The target was ferritin from Gammaproteobacteria.

Target sequence: MLKTDMIDKLNEQMNLELYSSLLYQQMSAWCSYHSFEGAAAFLRRHAQEEMTHMQRLFDYLTDTGSLPRINAIASPFAEYASLDELFRQTYEHEQLINAKK

Starting nanobody, numbered sequentially along the chain: QVQLQESGGGLVQPGGSLRLSCTASESLVLFDENGWYRQISGKERELVARIKANDGSTDYSDSVKGRFTITRDNTKNTVYLQMNSLKRGDTAVYYCNARRGTASSDYDIWGQGTQVTVSS

Predicted structure:
Amino acid sequence: MLKTDMIDKLNEQMNLELYSSLLYQQMSAWCSYHSFEGAAAFLRRHAQEEMTHMQRLFDYLTDTGSLPRINAIASPFAEYASLDELFRQTYEHEQLINAKK
Amino acid sequence: QVQLQESGGGLVQPGGSLRLSCTASESLVLFDENGWYRQISGKERELVARIKANDGSTDYSDSVKGRFTITRDNTKNTVYLQMNSLKRGDTAVYYCNARRGTASSDYDIWGQGTQVTVSS
């Protein structure tokens, strides 16, 4: 049985991973729209990877007797000034979610 | 920040056994993979063993297959390396690693290392 504090931390992280998946999917759409097909494919693969991170946390919570809670999810930002700006935001996002652990 | 702490290193005779432990400050389920690497004096750090979080599959370097076993205990947030039939060539600093793929790069966390010395 997990402690309540650990359950809350894992559930919060699960929701961050879910948001990350949606963010990278949205970024992939922006890249494809602007004909950056390599970047679009890269971001699409990482959207899938973030979903596997979310699913692993979801499964662990379930397997240890907890009910995972998916929270309200803000719409990912869909407009970027440039490919450089998009990847700067990707880097900053990854720093934030990894620093919280 | 997640931290990894190795323990269990020491001096052992050839043919002996040691069990290394690597305890994480946060849950291991946050990472895609855990591993043990070693650095033999004068050489580059090399993979010893790794274990994937999703299916528990393991991979070993040829030099340790059949002698070393990596396991993971999510309840204790600890990764183990059981080292049997130790040889002088296994003398090295052993490092625990936790890894997760990201959109910007792989996110790697390393422990401080623990010395294993195999000597008669």
């Amino acid at each position: 049985m997990l402690k309540t504090d650990m359950i809350d931390k894992l559930n919060e992280q699960m929701n961050l991973e879910l948001y990350s998946s949606l963010l990278y999917q949205q970024m992939s759409a922006w890249c494809s729209y602007h004909s950056f097909e390599g970047a679009a494919a890269f971001l699409r693969r990482h959207a899938q990877e973030e979903m596997t991170h979310m699913q692993r946390l979801f499964d662990y919570l379930t397997d240890t007797g907890s009910l995972p809670r998916i929270n309200a999810i803000a719409s990912p930002f869909a407009e970027y000034a440039s490919l450089d700006e998009l990847f700067r935001q990707t880097y900053e996002h990854e720093q934030l979610i990894n620093a919280k652990k | 920040q997640v931290q990894l702490q190795e323990s269990g290193g020491g001096l052992v005779q050839p043919g002996g056994s040691l069990r290394l432990s690597c305890t994480a400050s946060e849950s291991l389920v946050l990472f895609d993979e855990n591993g043990w690497y070693r650095q033999i004096s004068g050489k580059e750090r090399e993979l010893v063993a790794r274990i994937k979080a999703n299916d528990g599959s393991t991979d070993y370097s040829d030099s340790v297959k059949g002698r070393f076993t990596i396991t993971r205990d999510n309840t204790k947030n600890t990764v183990y390396l059981q080292m049997n039939s130790l040889k002088r060539g296994d003398t090295a600093v052993y490092y625990c690693n936790a890894r997760r793929g990201t959109a910007s790069s792989d996110y790697d966390i390393w422990g401080q290392g623990t010395q294993v010395t195999v000597s008669s």

All structures and outcomes were computed, so statements about binding describe predicted interface quality, untested by experiment.

## Variant 1: positions 32 and 107

Replacing the binder's Asp32 with Ser and Tyr107 with Ala had a strongly negative predicted effect. Asp32, in the CDR1 loop, had formed a salt bridge with target Arg56 and a hydrogen bond with target His53, while Tyr107, in CDR3, had rested against target Asn98. The variant could not be placed reliably on ferritin, and the two replacements could not be judged separately.

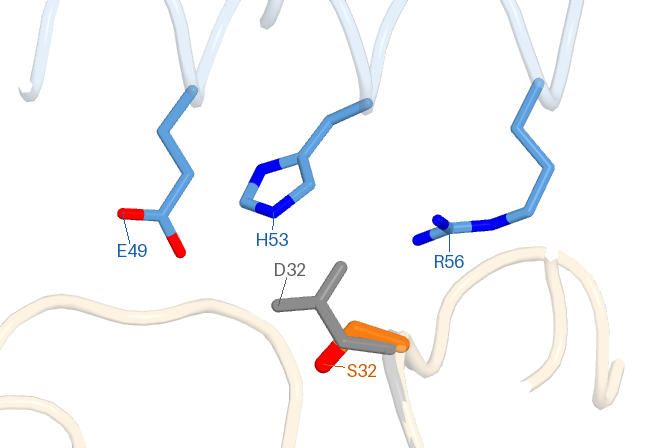
Asp32 to Ser overlaid on the earlier pose, with the old side chain gray, the new one orange and target Glu49, His53 and Arg56 blue. In every panel, a dashed line is a polar contact in that particular model; the text goes by what most predictions agree on, which may be fewer bonds.

## Variant 2: position 32

For Asp32 to Gln, the predicted effect was strongly negative. Glutamine can form hydrogen bonds, but it is longer than aspartate and has no charge to pair with target Arg56. No dependable binding arrangement emerged.

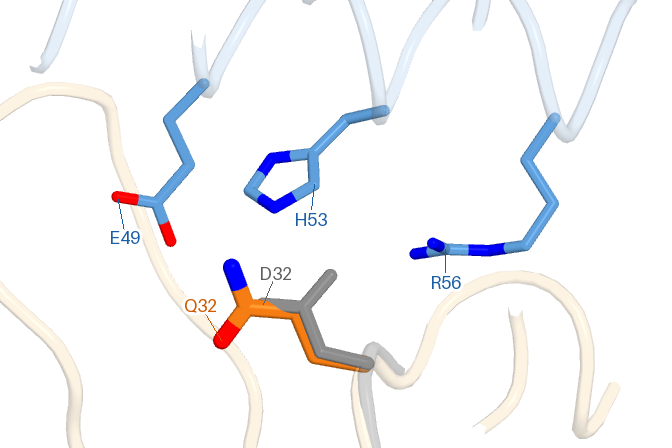
Asp32 to Gln overlaid on the earlier pose, near target Glu49, His53 and Arg56.

## Variant 3: position 32

Changing Asp32 to Asn had a large negative predicted effect. Asparagine nearly preserves the shape of aspartate, yet the binder's position became uncertain. This suggested that the charge paired with target Arg56 mattered more than any repulsion from nearby target Glu49.

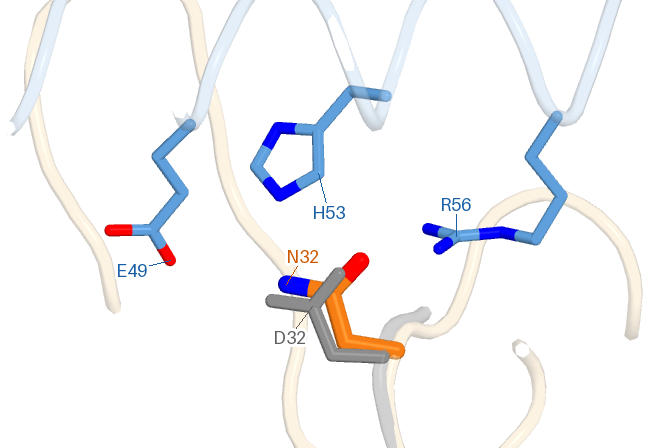
Asp32 to Asn superimposed on the earlier pose, beside target Glu49, His53 and Arg56.

## Variant 4: positions 32 and 100

Together, Asp32 to Thr and Arg100 to Trp were strongly negative in the prediction. Arg100, in CDR3, had formed salt bridges with target Glu17 and Glu50 and, like Asp32, a hydrogen bond with target His53. Both binder charges were removed and no reliable complex resulted, leaving each replacement's share unknown.

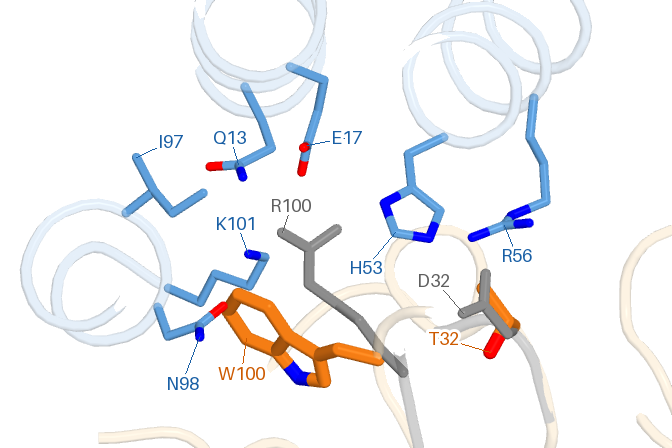
Asp32 to Thr and Arg100 to Trp overlaid on the earlier pose, with target residues including Glu17, His53 and Arg56.

## Variant 5: position 32

The predicted effect of Asp32 to Glu was strongly negative, and the modelled placement was doubtful. Glutamate retains the charge but carries it one carbon farther out. Engaging target His53 and Arg56 therefore appeared to require the short reach of aspartate as well as its charge.

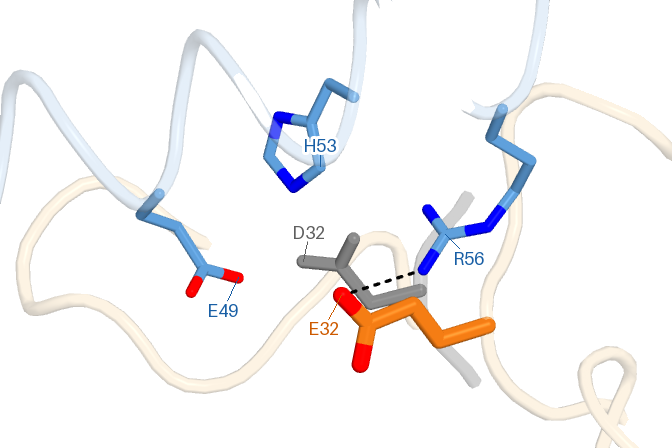
Asp32 to Glu beside target Glu49, His53 and Arg56.

## Variant 6: position 30

Leu30 to Gln, in CDR1, produced a large negative predicted effect. The leucine had lain against target Gln13 and Leu57, whereas the variant found no well-supported position. A polar amide was probably a poor substitute for a hydrocarbon side chain on this partly nonpolar surface.

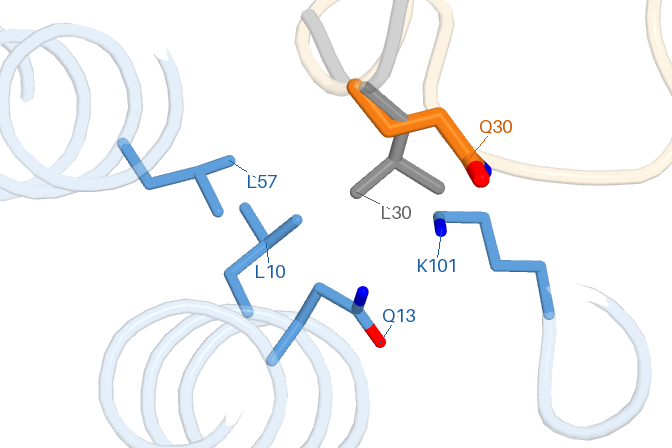
Leu30 to Gln overlaid on the earlier pose, among target Leu10, Gln13, Leu57 and Lys101.

## Variant 7: position 27

With Ser27 to Val, also in CDR1, the predicted effect was essentially neutral. Serine had only grazed target Met6, Leu10 and Tyr60, and valine made fuller hydrophobic contact with Met6 and Leu10. However, binder Val29 lost contact with target Leu57, perhaps offsetting the gain, and binder Asp32 no longer lay close to target Glu49. The starting sequence remained the best design so far.

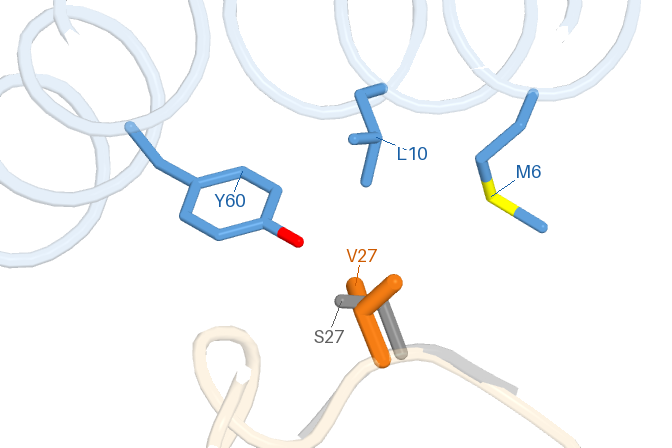
Ser27 to Val near target Met6, Leu10 and Tyr60.

## Variant 8: position 101

Replacing Gly101 with Val in CDR3 had a positive predicted effect. Glycine had made only marginal contact with target Glu49, Glu50 and His53, whereas valine settled against Glu49. The branched side chain may have filled vacant space, and may also have stiffened the loop beside binder Arg100. This became the best design so far.

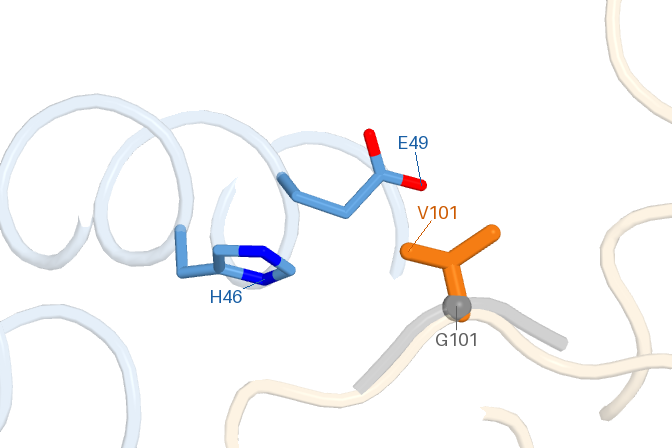
Gly101 to Val beside target His46 and Glu49.

## Variant 9: position 32

In the design carrying Val101, Asp32 to His gave a strongly negative predicted effect. The bulkier, mostly uncharged ring could not reproduce the salt bridge with target Arg56, which plausibly explained why the complex was no longer modelled with certainty.

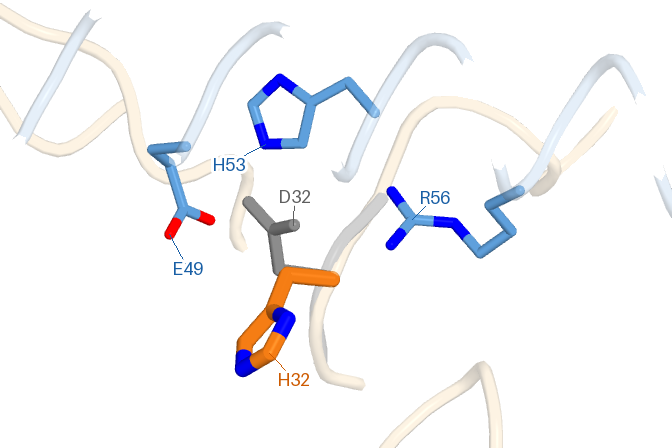
Asp32 to His laid over the earlier pose, near target Glu49, His53 and Arg56.

## Variant 10: position 29

The prediction for Val29 to Trp, in CDR1, was strongly negative. Valine had fitted against target Leu57 and Tyr60 while its backbone formed a hydrogen bond with target Arg56. The much larger indole may have crowded this site, although the variant's placement was too uncertain to show it.

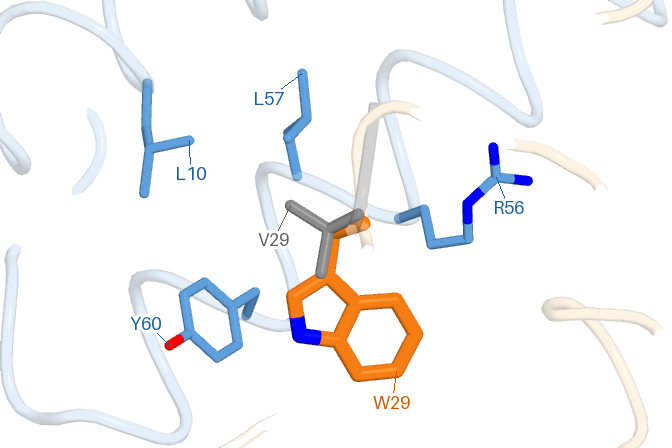
Val29 to Trp among target Leu10, Arg56, Leu57 and Tyr60.

## Variant 11: position 103

Ala103 to Asn, in CDR3, had a negative predicted effect. Alanine had sat against target Tyr24 and His46, with a backbone hydrogen bond to target Glu94. The variant lacked a trustworthy binding geometry, possibly because a polar amide was poorly suited to lying among these rings.

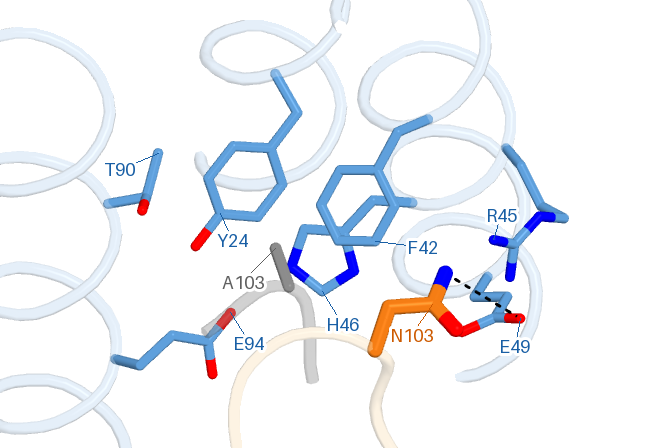
Ala103 to Asn with target residues including Tyr24, Phe42, His46 and Glu94.

## Variant 12: position 100

A large negative predicted effect followed from Arg100 to Leu. Leucine can offer neither salt bridges to target Glu17 and Glu50 nor a side-chain hydrogen bond to target His53. No reliable complex was obtained, suggesting that this acidic patch needed a positively charged partner.

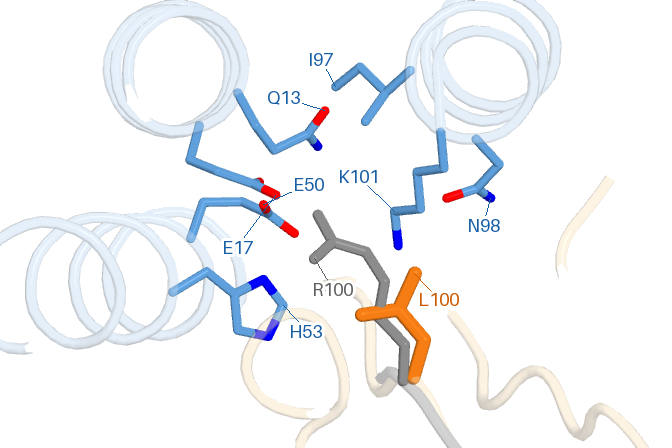
Arg100 to Leu overlaid on the earlier pose, with target residues including Glu17, Glu50 and His53.

## Variant 13: position 103

For Ala103 to Ile, the predicted effect was positive. Isoleucine retained contact with target Tyr24 and His46 and extended to Phe42, Thr90 and Glu94. The backbone hydrogen bond to Glu94 disappeared, and binder Thr102 and Ser104 no longer rested against that residue. Filling the aromatic-lined site apparently outweighed these losses, and the contrast with asparagine pointed to a preference for nonpolar bulk. Ile103 joined Val101 in the best design so far.

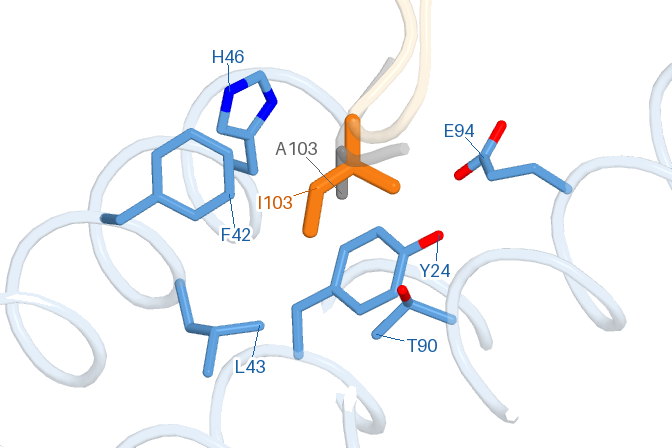
Ala103 to Ile among target Tyr24, Phe42, Leu43, His46, Thr90 and Glu94.

## Variant 14: positions 27 and 102

Ser27 to Phe, combined with Thr102 to Ser, yielded a positive predicted effect. Phenylalanine covered target Met6 and Leu10, which serine had scarcely reached. In CDR3, Ser102 formed a hydrogen bond with target Glu94, where threonine had by then only brushed the surface. Binder Val29 also gained contact with target Arg56, while binder Arg100 lost a hydrogen bond to target Asn98 present in the preceding model. Either replacement could have supplied the benefit, and both were carried forward.

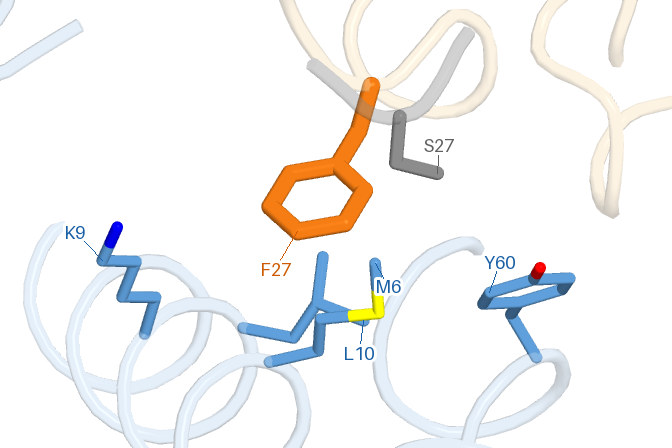
Ser27 to Phe near target Met6, Lys9, Leu10 and Tyr60.

## Variant 15: position 30

The predicted effect of Leu30 to Glu was negative. In the best design so far, leucine contacted target Gln13, Leu57 and Lys101, and its backbone formed a hydrogen bond with target Arg56. Glutamate kept the Gln13 contact and made a salt bridge with Lys101, but lost the Leu57 and Arg56 interactions. The new charge pair apparently did not compensate.

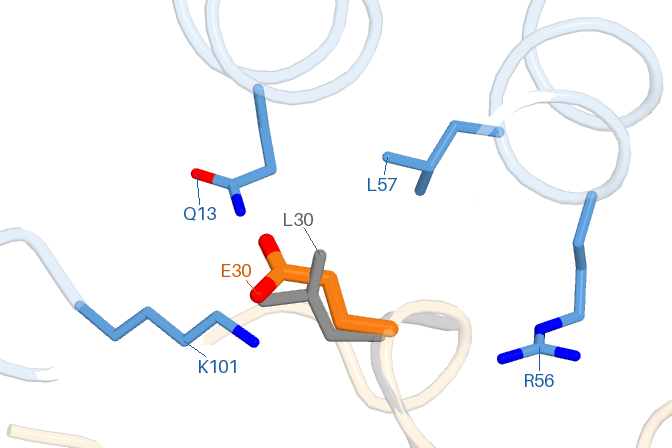
Leu30 to Glu beside target Gln13, Arg56, Leu57 and Lys101.

## Variant 16: position 32

Asp32 to His, now in the design carrying Phe27, Val101, Ser102 and Ile103, had a strongly negative predicted effect. Histidine lost the interactions with target His53 and only skimmed target Arg56. Binder Phe31 and Asn54 also lost their hydrogen bonds to Arg56, and binder Val29 its side contact with it. Aspartate thus seemed to hold this arginine in position for its other partners.

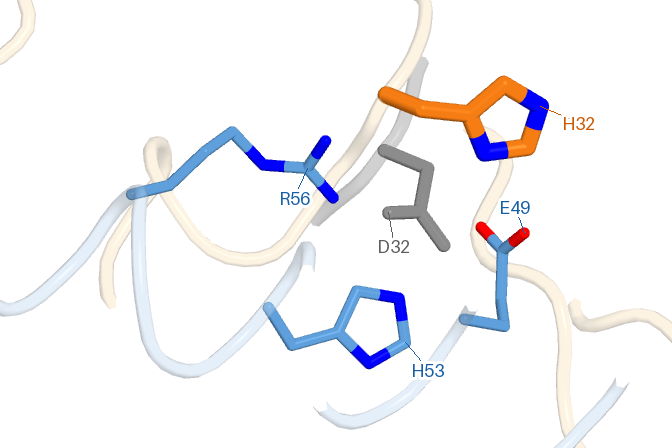
Asp32 to His beside target Glu49, His53 and Arg56.

## Variant 17: position 30

Exchanging Leu30 for Phe had a positive predicted effect. The ring kept the contact with target Gln13 and traded Leu57 and Lys101 for Ile97 and Asn98, while the backbone hydrogen bond to target Arg56 persisted. Binder Tyr107 regained contact with Asn98, although binder Val29 no longer leaned on Arg56. Given the results with glutamine and glutamate, the site appeared to favor a large nonpolar side chain. Phe30 entered the best design so far.

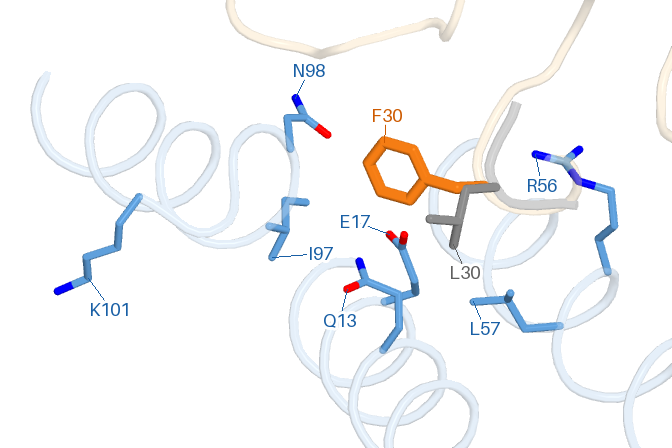
Leu30 to Phe with target residues including Gln13, Leu57, Ile97 and Asn98.

## Variant 18: position 32

With Asp32 to Tyr, the predicted effect was strongly negative and the binder had no dependable placement. A large, neutral ring was presumably unable to take over the short-range bonds that aspartate made with target His53 and Arg56.

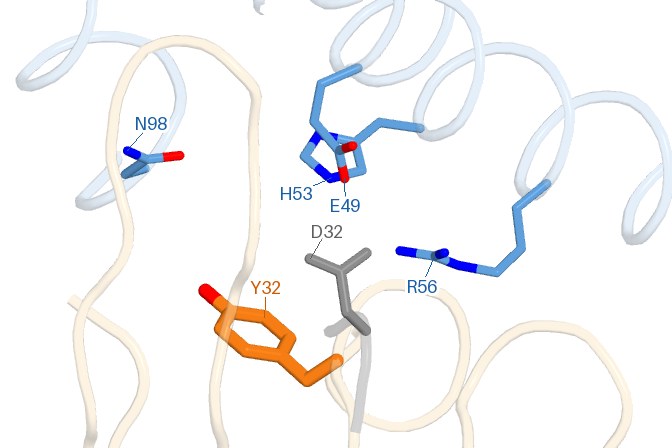
Asp32 to Tyr overlaid on the earlier pose, near target Glu49, His53, Arg56 and Asn98.

## Variant 19: position 100

Arg100 to Ile had a large negative predicted effect. Isoleucine contacted target Lys101 but gave up the salt bridges with target Glu17 and Glu50 and the interactions with target His53. Binder Phe30 gained contact with target Leu10 and Leu57, and binder Asp32 with His53, but this packing seemingly could not replace the lost charge pairing.

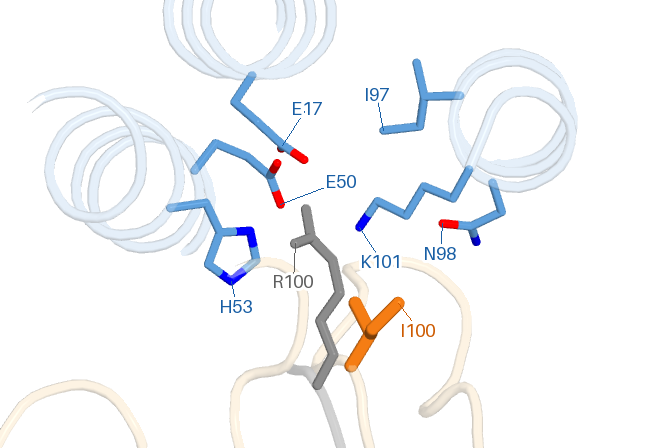
Arg100 to Ile with target residues including Glu17, Glu50, His53 and Lys101.

## The final design and the target's preferences

The best design overall came from variant 17 and combined Ser27 to Phe, Leu30 to Phe, Gly101 to Val, Thr102 to Ser and Ala103 to Ile. Its interface was modelled with confidence, and the predicted effect relative to the start was strongly positive.

Final sequence: QVQLQESGGGLVQPGGSLRLSCTASEFLVFFDENGWYRQISGKERELVARIKANDGSTDYSDSVKGRFTITRDNTKNTVYLQMNSLKRGDTAVYYCNARRVSISSDYDIWGQGTQVTVSS

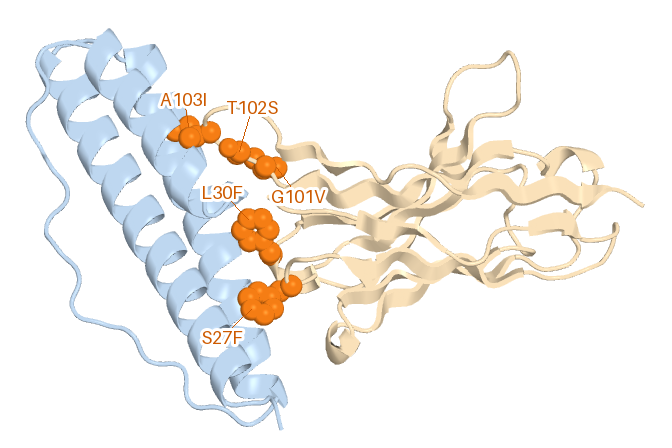
The final complex, with ferritin pale blue, the nanobody pale orange and side chains differing from the start as orange spheres.

The predictions favored a binder with two charged anchors on either side of target His53. Binder Asp32 supplied a short acidic side chain for target Arg56, which also formed hydrogen bonds with the binder's backbone at positions 29 to 31 and with Asn54 in CDR2. Binder Arg100 supplied a long basic side chain for target Glu17 and Glu50.

Around these anchors, the predictions favored nonpolar side chains sized to their sites: binder Val29 against target Leu57 and Tyr60, Phe30 against target Gln13, Ile97 and Asn98, Val101 against target Glu49, and Ile103 among target Tyr24, Phe42, Leu43 and His46. Binder Phe27, over target Met6 and Leu10, and Ser102, bonded to target Glu94, were supported only as a pair.

The changes to avoid, according to the predictions, were replacing binder Asp32 even with Asn or Glu, making position 100 hydrophobic, placing Trp at position 29, and introducing polar side chains at positions 30 or 103.